Mutating a minibinder against an archaeal AsnC/Lrp protein

The target was an archaeal transcription regulator AsnC/Lrp ligand binding domain-containing protein.

Target sequence: MQSGISVFIGAVTDEKIKTANIVASIRPVKGVKTIYELTGTLDLLIFAQSDSLHEINNLVEAVRACGGVKETTTYIVLESTENKQ

Starting binder sequence: SKREILRQLVEYFGDRVRVPPPEVGGDWVAASVRVVDDDGNVQYEAASYIPASSPEAVAEAQRRREEFARIVEEARAELAAQQ

Co-folded model of the target and the binder:
Amino acid sequence: MQSGISVFIGAVTDEKIKTANIVASIRPVKGVKTIYELTGTLDLLIFAQSDSLHEINNLVEAVRACGGVKETTTYIVLESTENKQ
Amino acid sequence: SKREILRQLVEYFGDRVRVPPPEVGGDWVAASVRVVDDDGNVQYEAASYIPASSPEAVAEAQRRREEFARIVEEARAELAAQQ
């Protein structure tokens, strides 16, 4: 059984729209698991998972369609290391 | 696996997949595979980072880039043979 695909979506948002409203519009997108509000060059970092790149592309386009999302770049997880302490 | 993810990128995005030269930062180097749009903007990135910028780290990033390039070209050849 193949494991799913995990991505982090880096988003730049419109400063004229309250971040809380943008986050609220992203939350229902299928596959979105966690939304992080950041300081720095990116405004949001969105962790998402799906079974295929087709589904990942669909969820990324749904995020880009949310009001206040200006630009995104999606970082595909190739490998992960869990640091269990 | 890395190989399977890269093959899926080629399958889904075709000729938009790029394997650029390694990127050298101040304290890191990276090998990557990118998917670009019509304007050349990076839509997707899958990257392998080395937290050093020594000559050894650069050489390793070059080896990783070569591996990514081989996987991408192999996937392209497989798709062409299926057509």
């Amino acid at each position: 059984m193949q494991s799913g695909i995990s991505v982090f979506i880096g988003a730049v948002t419109d400063e004229k729209i309250k971040t809380a409203n943008i986050v609220a519009s992203i939350r229902p997108v299928k596959g979105v698991k966690t939304i992080y509000e950041l300081t720095g060059t990116l405004d949001l970092l969105i962790f998402a998972q799906s079974d295929s790149l087709h589904e990942i592309n669909n969820l990324v386009e749904a995020v880009r369609a949310c009001g206040g999302v200006k630009e995104t770049t999606t970082y595909i997880v190739l490998e992960s290391t869990e640091n269990k302490q | 696996s890395k190989r399977e993810i890269l093959r899926q990128l080629v399958e889904y995005f075709g000729d938009r997949v790029r394997v650029p030269p390694p990127e050298v930062g101040g304290d890191w180097v990276a090998a990557s595979v990118r998917v670009v749009d019509d304007d050349g903007n990076v839509q997707y990135e899958a990257a392998s980072y080395i937290p050093a910028s020594s000559p050894e780290a650069v050489a390793e990033a070059q080896r990783r880039r070569e591996e990514f390039a081989r996987i991408v070209e192999e996937a392209r050849a497989e798709l062409a043979a299926q057509q």

Every complex described here was modeled rather than measured, so the structures and the binding outcomes are all predictions.

1. The starting design served as the parent, meaning the best design so far, and received two mutations: L to I at position 6 and A to Y at position 46. Binder L6, in the first helix, grazed target L78, while binder A46, in the second strand, packed against it. The variant looked like a far worse binder in the prediction. It had no reliable placement on the target. A bulky tyrosine may have crowded L78, but the two mutations were not separated.

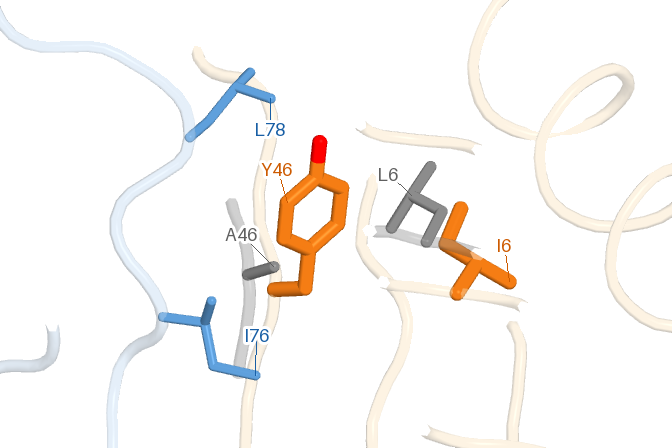
Binder L to I at position 6 and A to Y at position 46 with target I76 and L78, showing old side chains in gray, new ones in orange and target residues in blue. The close-ups each come from a single predicted structure, whose polar contacts are dashed; a bond that most other predictions lack is treated as absent in the text.

2. The mutation L to F at position 9 replaced a helix residue that rested on target L53 and I76. Predicted affinity stood below that of the parent. The modeled complex was too uncertain to read contacts from. Both side chains are hydrophobic, so the ring's size or shape was probably the difficulty.

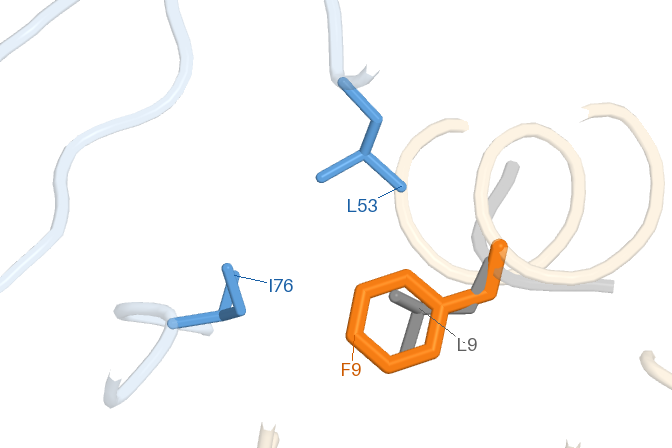
Binder L to F at position 9, with target L53 and I76.

3. Next door in the helix, Q to H at position 8 altered a residue lying against target L53. Computed affinity turned out lower. No dependable binding arrangement emerged; a rigid histidine ring may fit beside L53 less easily than flexible glutamine.

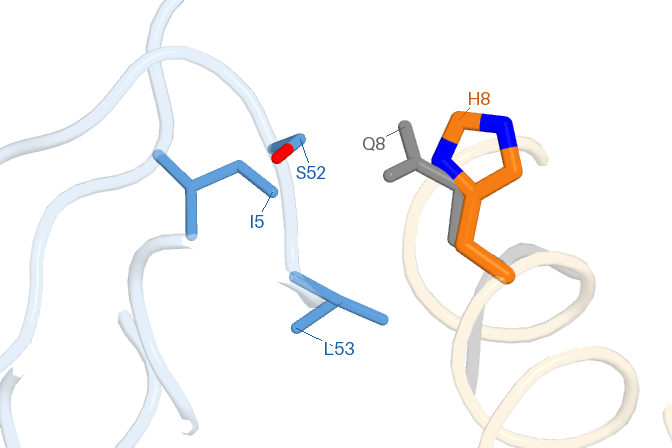
Binder Q to H at position 8, with target I5, S52 and L53.

4. This variant combined F to S at position 13, in the helix, with V to N at position 42, in a loop. Binder F13 had brushed target N57, and binder V42 had lightly touched target T72 and T73. The pair looked much worse for predicted binding than the parent. The binder could not be placed with confidence. Both mutations exchanged a hydrophobic side chain for a polar one, but such faint contacts do not explain the loss.

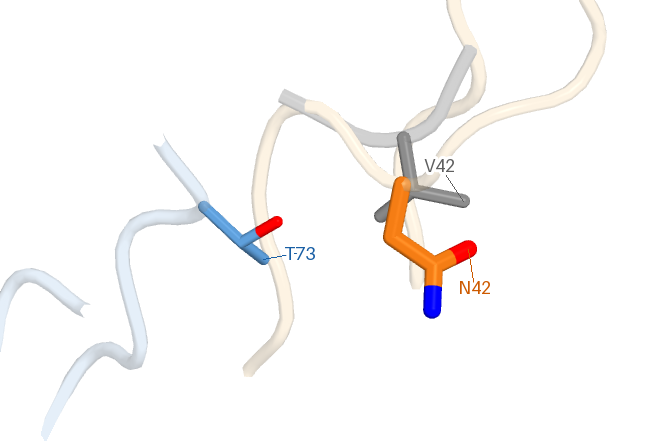
Binder V to N at position 42, with target T73.

5. The mutation I to W at position 5 enlarged a helix residue that packed against target L78. Modeled affinity stood far below the parent's. There was no trustworthy pose to inspect, though tryptophan was plausibly too large for the space isoleucine had filled.

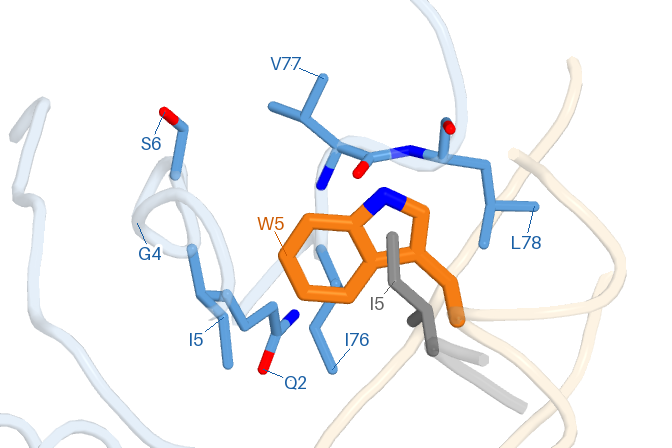
Binder I to W at position 5, with target residues including I76, V77 and L78.

6. In the second strand, Q to D at position 43 changed a residue whose backbone hydrogen-bonded to that of target T74. Predicted affinity turned out higher, and this variant became the parent. Binder D43 kept the backbone bond and added a salt bridge to R64 on a target helix. The gain likely came from placing a negative charge near the arginine while preserving the strand pairing.

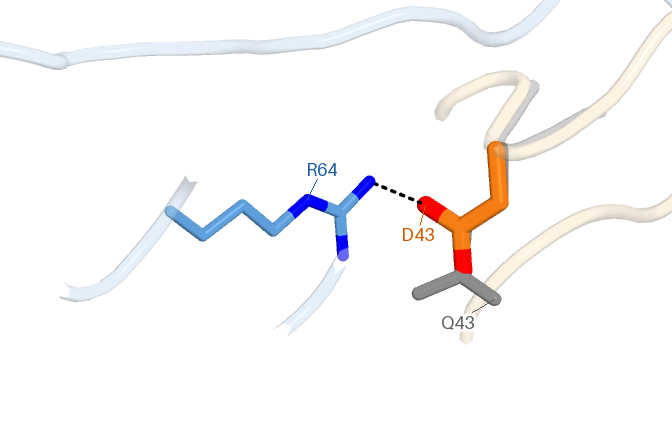
Binder Q to D at position 43, with target R64.

7. The mutation I to G at position 5 removed the side chain that leaned on target L78. The variant looked like a much weaker binder than its parent in the model. Its position on the target was uncertain. Glycine offers little packing surface and tends to loosen helices, and either effect could have mattered. Taken with the tryptophan result, this suggested a need for a medium-sized hydrophobic residue.

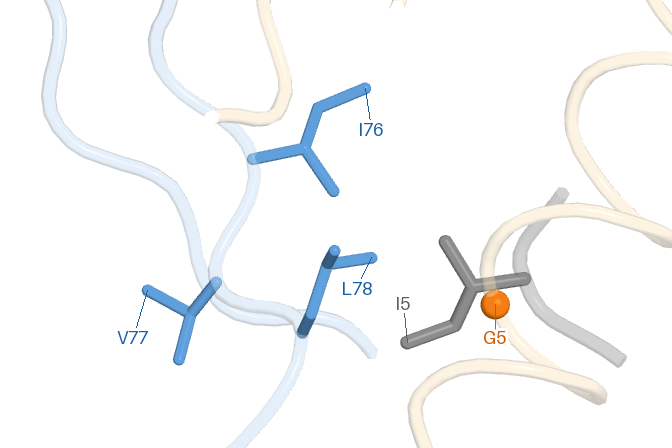
Binder I to G at position 5, with target I76, V77 and L78.

8. The mutation E to S at position 45 fell on a strand residue that shared backbone hydrogen bonds with target T74 and I76. Expected affinity stood about level with the parent's, and the mutation was not kept. Binder S45 preserved those bonds and packed against target Y75. Because strand pairing runs through the main chain, glutamate's charge was apparently dispensable.

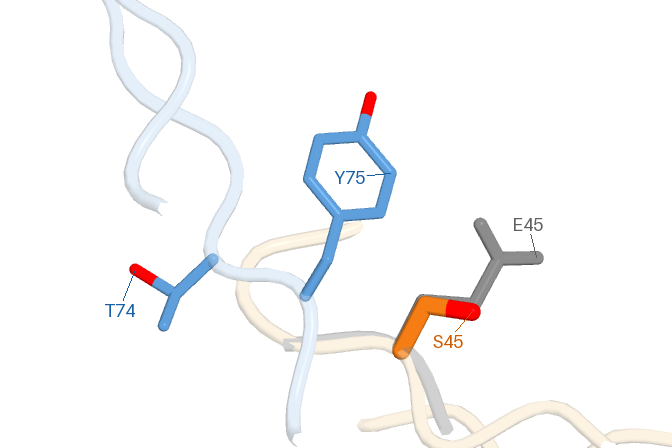
Binder E to S at position 45, with target T74 and Y75.

9. The mutation L to V at position 6 shortened a helix residue that only just reached target L78. Computed affinity turned out essentially unchanged, so the parent stayed. Binder V6 made no lasting contact with the target, while binder K2 now lay against L78. Probably there had been little to lose, or the lysine made up for it.

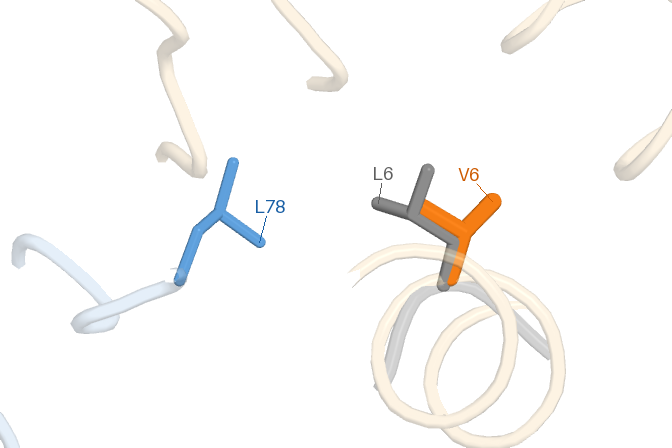
Binder L to V at position 6, with target L78.

10. With L to E at position 9, an acidic residue replaced the leucine touching target L53 and I76. This variant was predicted to be a far worse binder than the parent. Binder E9 still touched the same residues, which shows that a contact need not be favorable. A carboxylate pressed against hydrophobic side chains likely gave up water without gaining a polar partner.

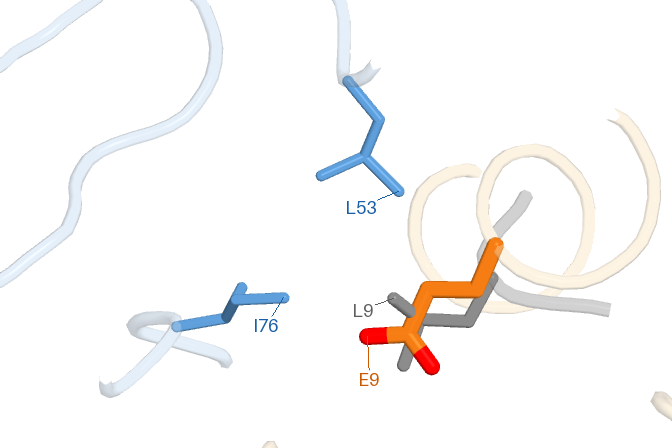
Binder L to E at position 9, with target L53 and I76.

11. The mutation A to N at position 46 put an amide where the strand's alanine had met target L78. Predicted affinity stood far below that of the parent. The model settled on no convincing complex. Asparagine is both larger and more polar than alanine, and either property could be costly in a tight hydrophobic spot.

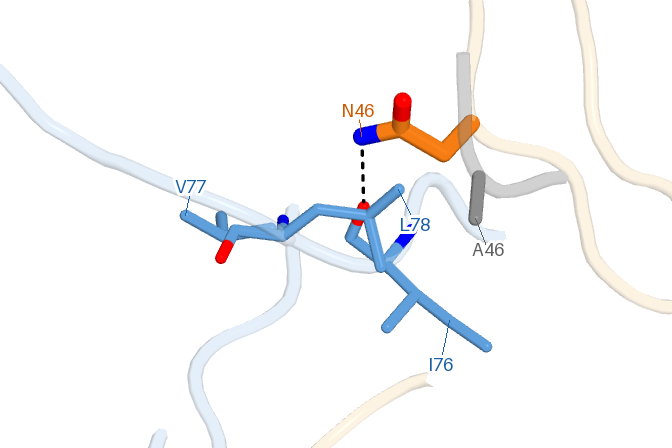
Binder A to N at position 46, with target I76, V77 and L78.

12. This variant paired L to N at position 6 with E to D at position 45. Binder L6 had skimmed target L78, and binder E45 had paired with the backbone of target T74 and I76. Modeled affinity turned out much lower. No reliable contacts could be assigned. Asparagine is generally a poor helix former and aspartate a poor strand former, so either or both may have unsettled the binder's fold.

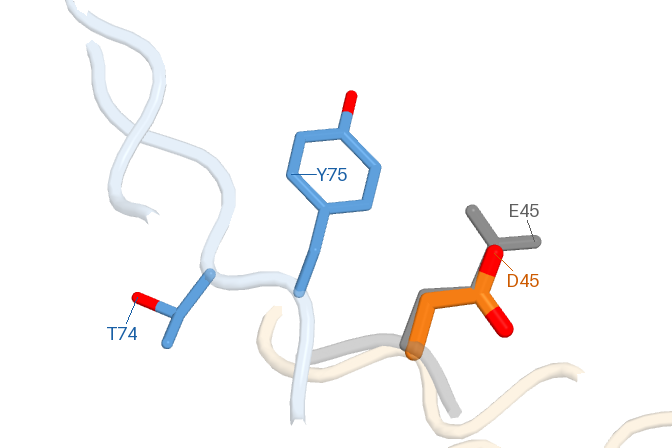
Binder E to D at position 45, with target T74 and Y75.

13. Here L to F at position 6 came with V to A at position 29. Binder L6 had made glancing contact with target L78, whereas binder V29, in the first strand, had no persistent target contact. The variant looked like a better binder in the prediction and became the parent, carrying both mutations forward. Binder F6 packed against L78, binder I5 gained contact with target I76, and binder A29 stayed out of the interface. Fuller coverage of the hydrophobic patch is a plausible reason, although neither mutation was tested alone.

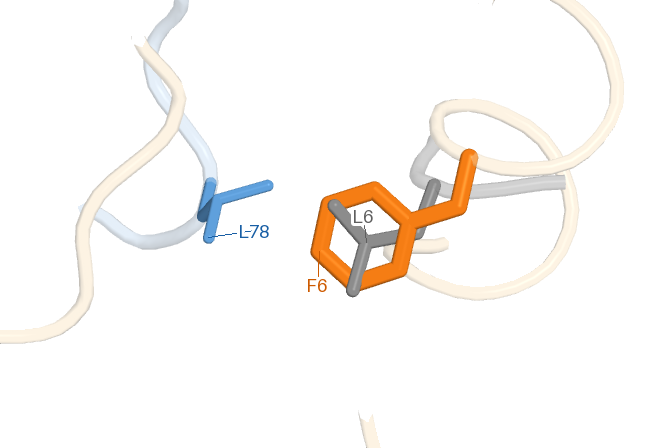
Binder L to F at position 6, with target L78.

14. The mutation A to I at position 46 added hydrophobic bulk to the residue resting on target L78. Computed affinity stood far below the parent's. Binder I46 touched target I76 as well as L78, and binder K2, Y12 and E45 gained contacts too. However, binder I5 and L9 lost their packing on I76, and binder Q8 lost a hydrogen bond to the backbone of target L53. Isoleucine seemed to wedge the helix away, pointing to size as the problem common to the replacements at position 46.

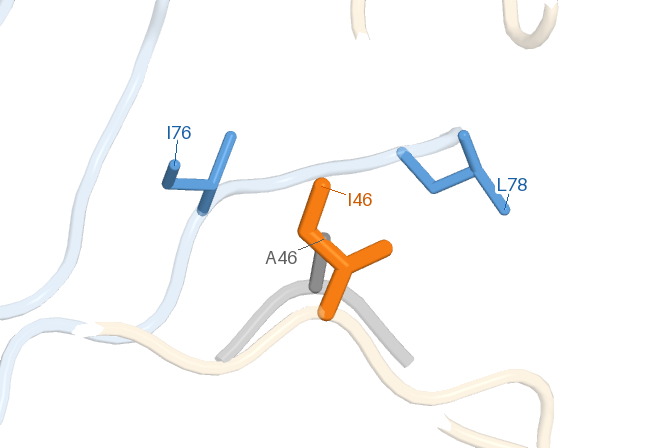
Binder A to I at position 46, with target I76 and L78.

15. The mutation F to H at position 13 changed a helix residue that, in this parent, packed against target L53. Predicted affinity turned out lower. Binder H13 merely grazed target N57, and neighboring binder Y12 lost its hydrogen bond to N57. The smaller, more polar ring probably supported this part of the helix less well.

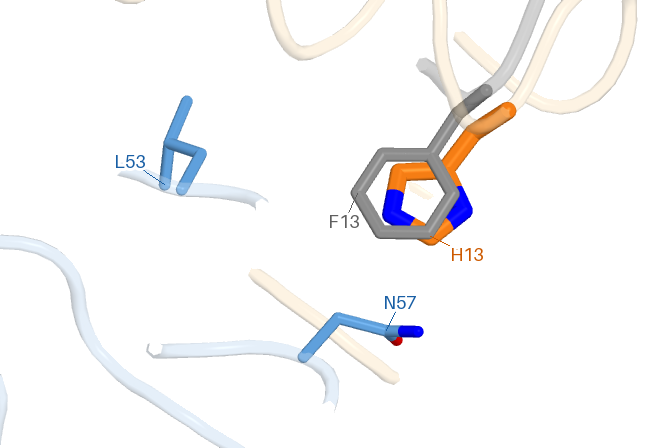
Binder F to H at position 13, with target L53 and N57.

16. The mutation Y to N at position 12 replaced a helix residue that lay against target H54 and N57 and hydrogen-bonded to the latter. In the model, the variant looked like neither a better nor a worse binder, and the parent was retained. Binder N12 made only faint contact with target L53 and H54, while binder F13 shifted from L53 to N57. The tyrosine's interactions apparently brought little net benefit.

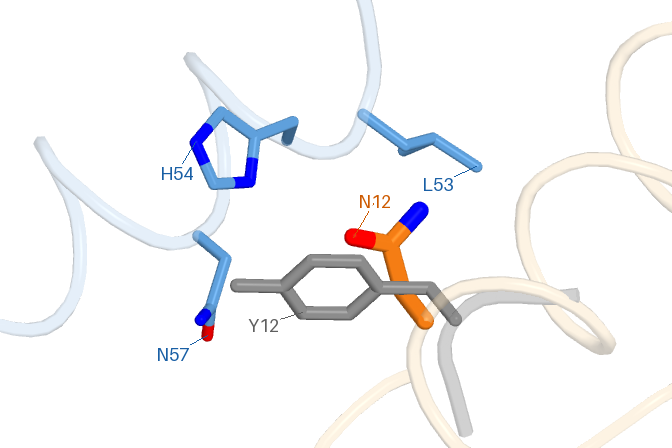
Binder Y to N at position 12, with target L53, H54 and N57.

17. With Y to V at position 12, a small hydrophobic residue replaced the same tyrosine beside target H54 and N57. Predicted affinity stood above that of the parent, and the mutation was kept. Binder V12 packed against target L53 and H54, and binder F13 again moved from L53 to N57. Since that shift also occurred with asparagine, valine's compact nonpolar packing was the likelier source of the gain.

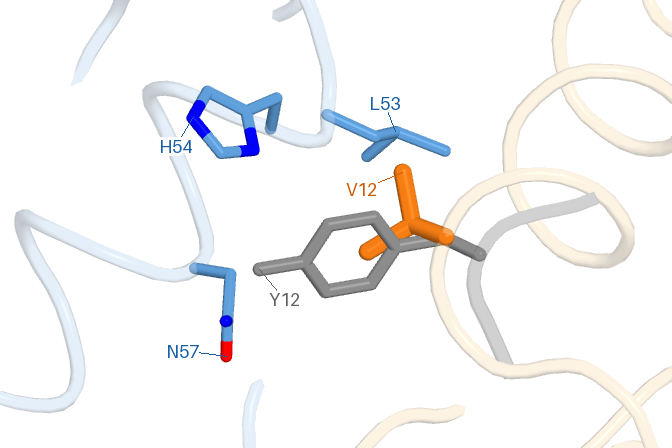
Binder Y to V at position 12, with target L53, H54 and N57.

That variant was the best overall, with a confidently modeled interface and far better predicted binding than the starting design. It carried L to F at position 6, Y to V at position 12, V to A at position 29 and Q to D at position 43.

Final binder sequence: SKREIFRQLVEVFGDRVRVPPPEVGGDWAAASVRVVDDDGNVDYEAASYIPASSPEAVAEAQRRREEFARIVEEARAELAAQQ

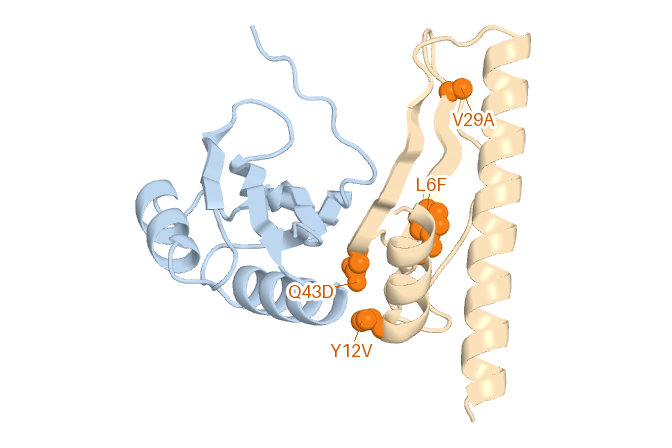
The whole final complex, with the target in pale blue, the binder in pale orange and the side chains that differ from the start as orange spheres.

Against this target, the predictions favored a strand that paired with the target's own, alongside a helix covering target L53, I76 and L78. On the strand, binder positions 43 and 45 supplied backbone hydrogen bonds to target T74 and I76. Aspartate at 43 also reached target R64, while 45 accepted glutamate or serine. Binder Y44, never mutated, hydrogen-bonded to target N57 and packed against target V60, T74 and I76. Position 46 did best as a small alanine.

On the binder's helix, the predictions favored medium-sized aliphatic residues at 5 and 9, glutamine at 8, compact valine at 12 and phenylalanine at 13. Phenylalanine at 6 was favored in combination with alanine at 29. They argued against enlarging position 46, placing glycine or tryptophan at 5, putting a negative charge or an aromatic ring at 9, and introducing histidine at 8 or 13.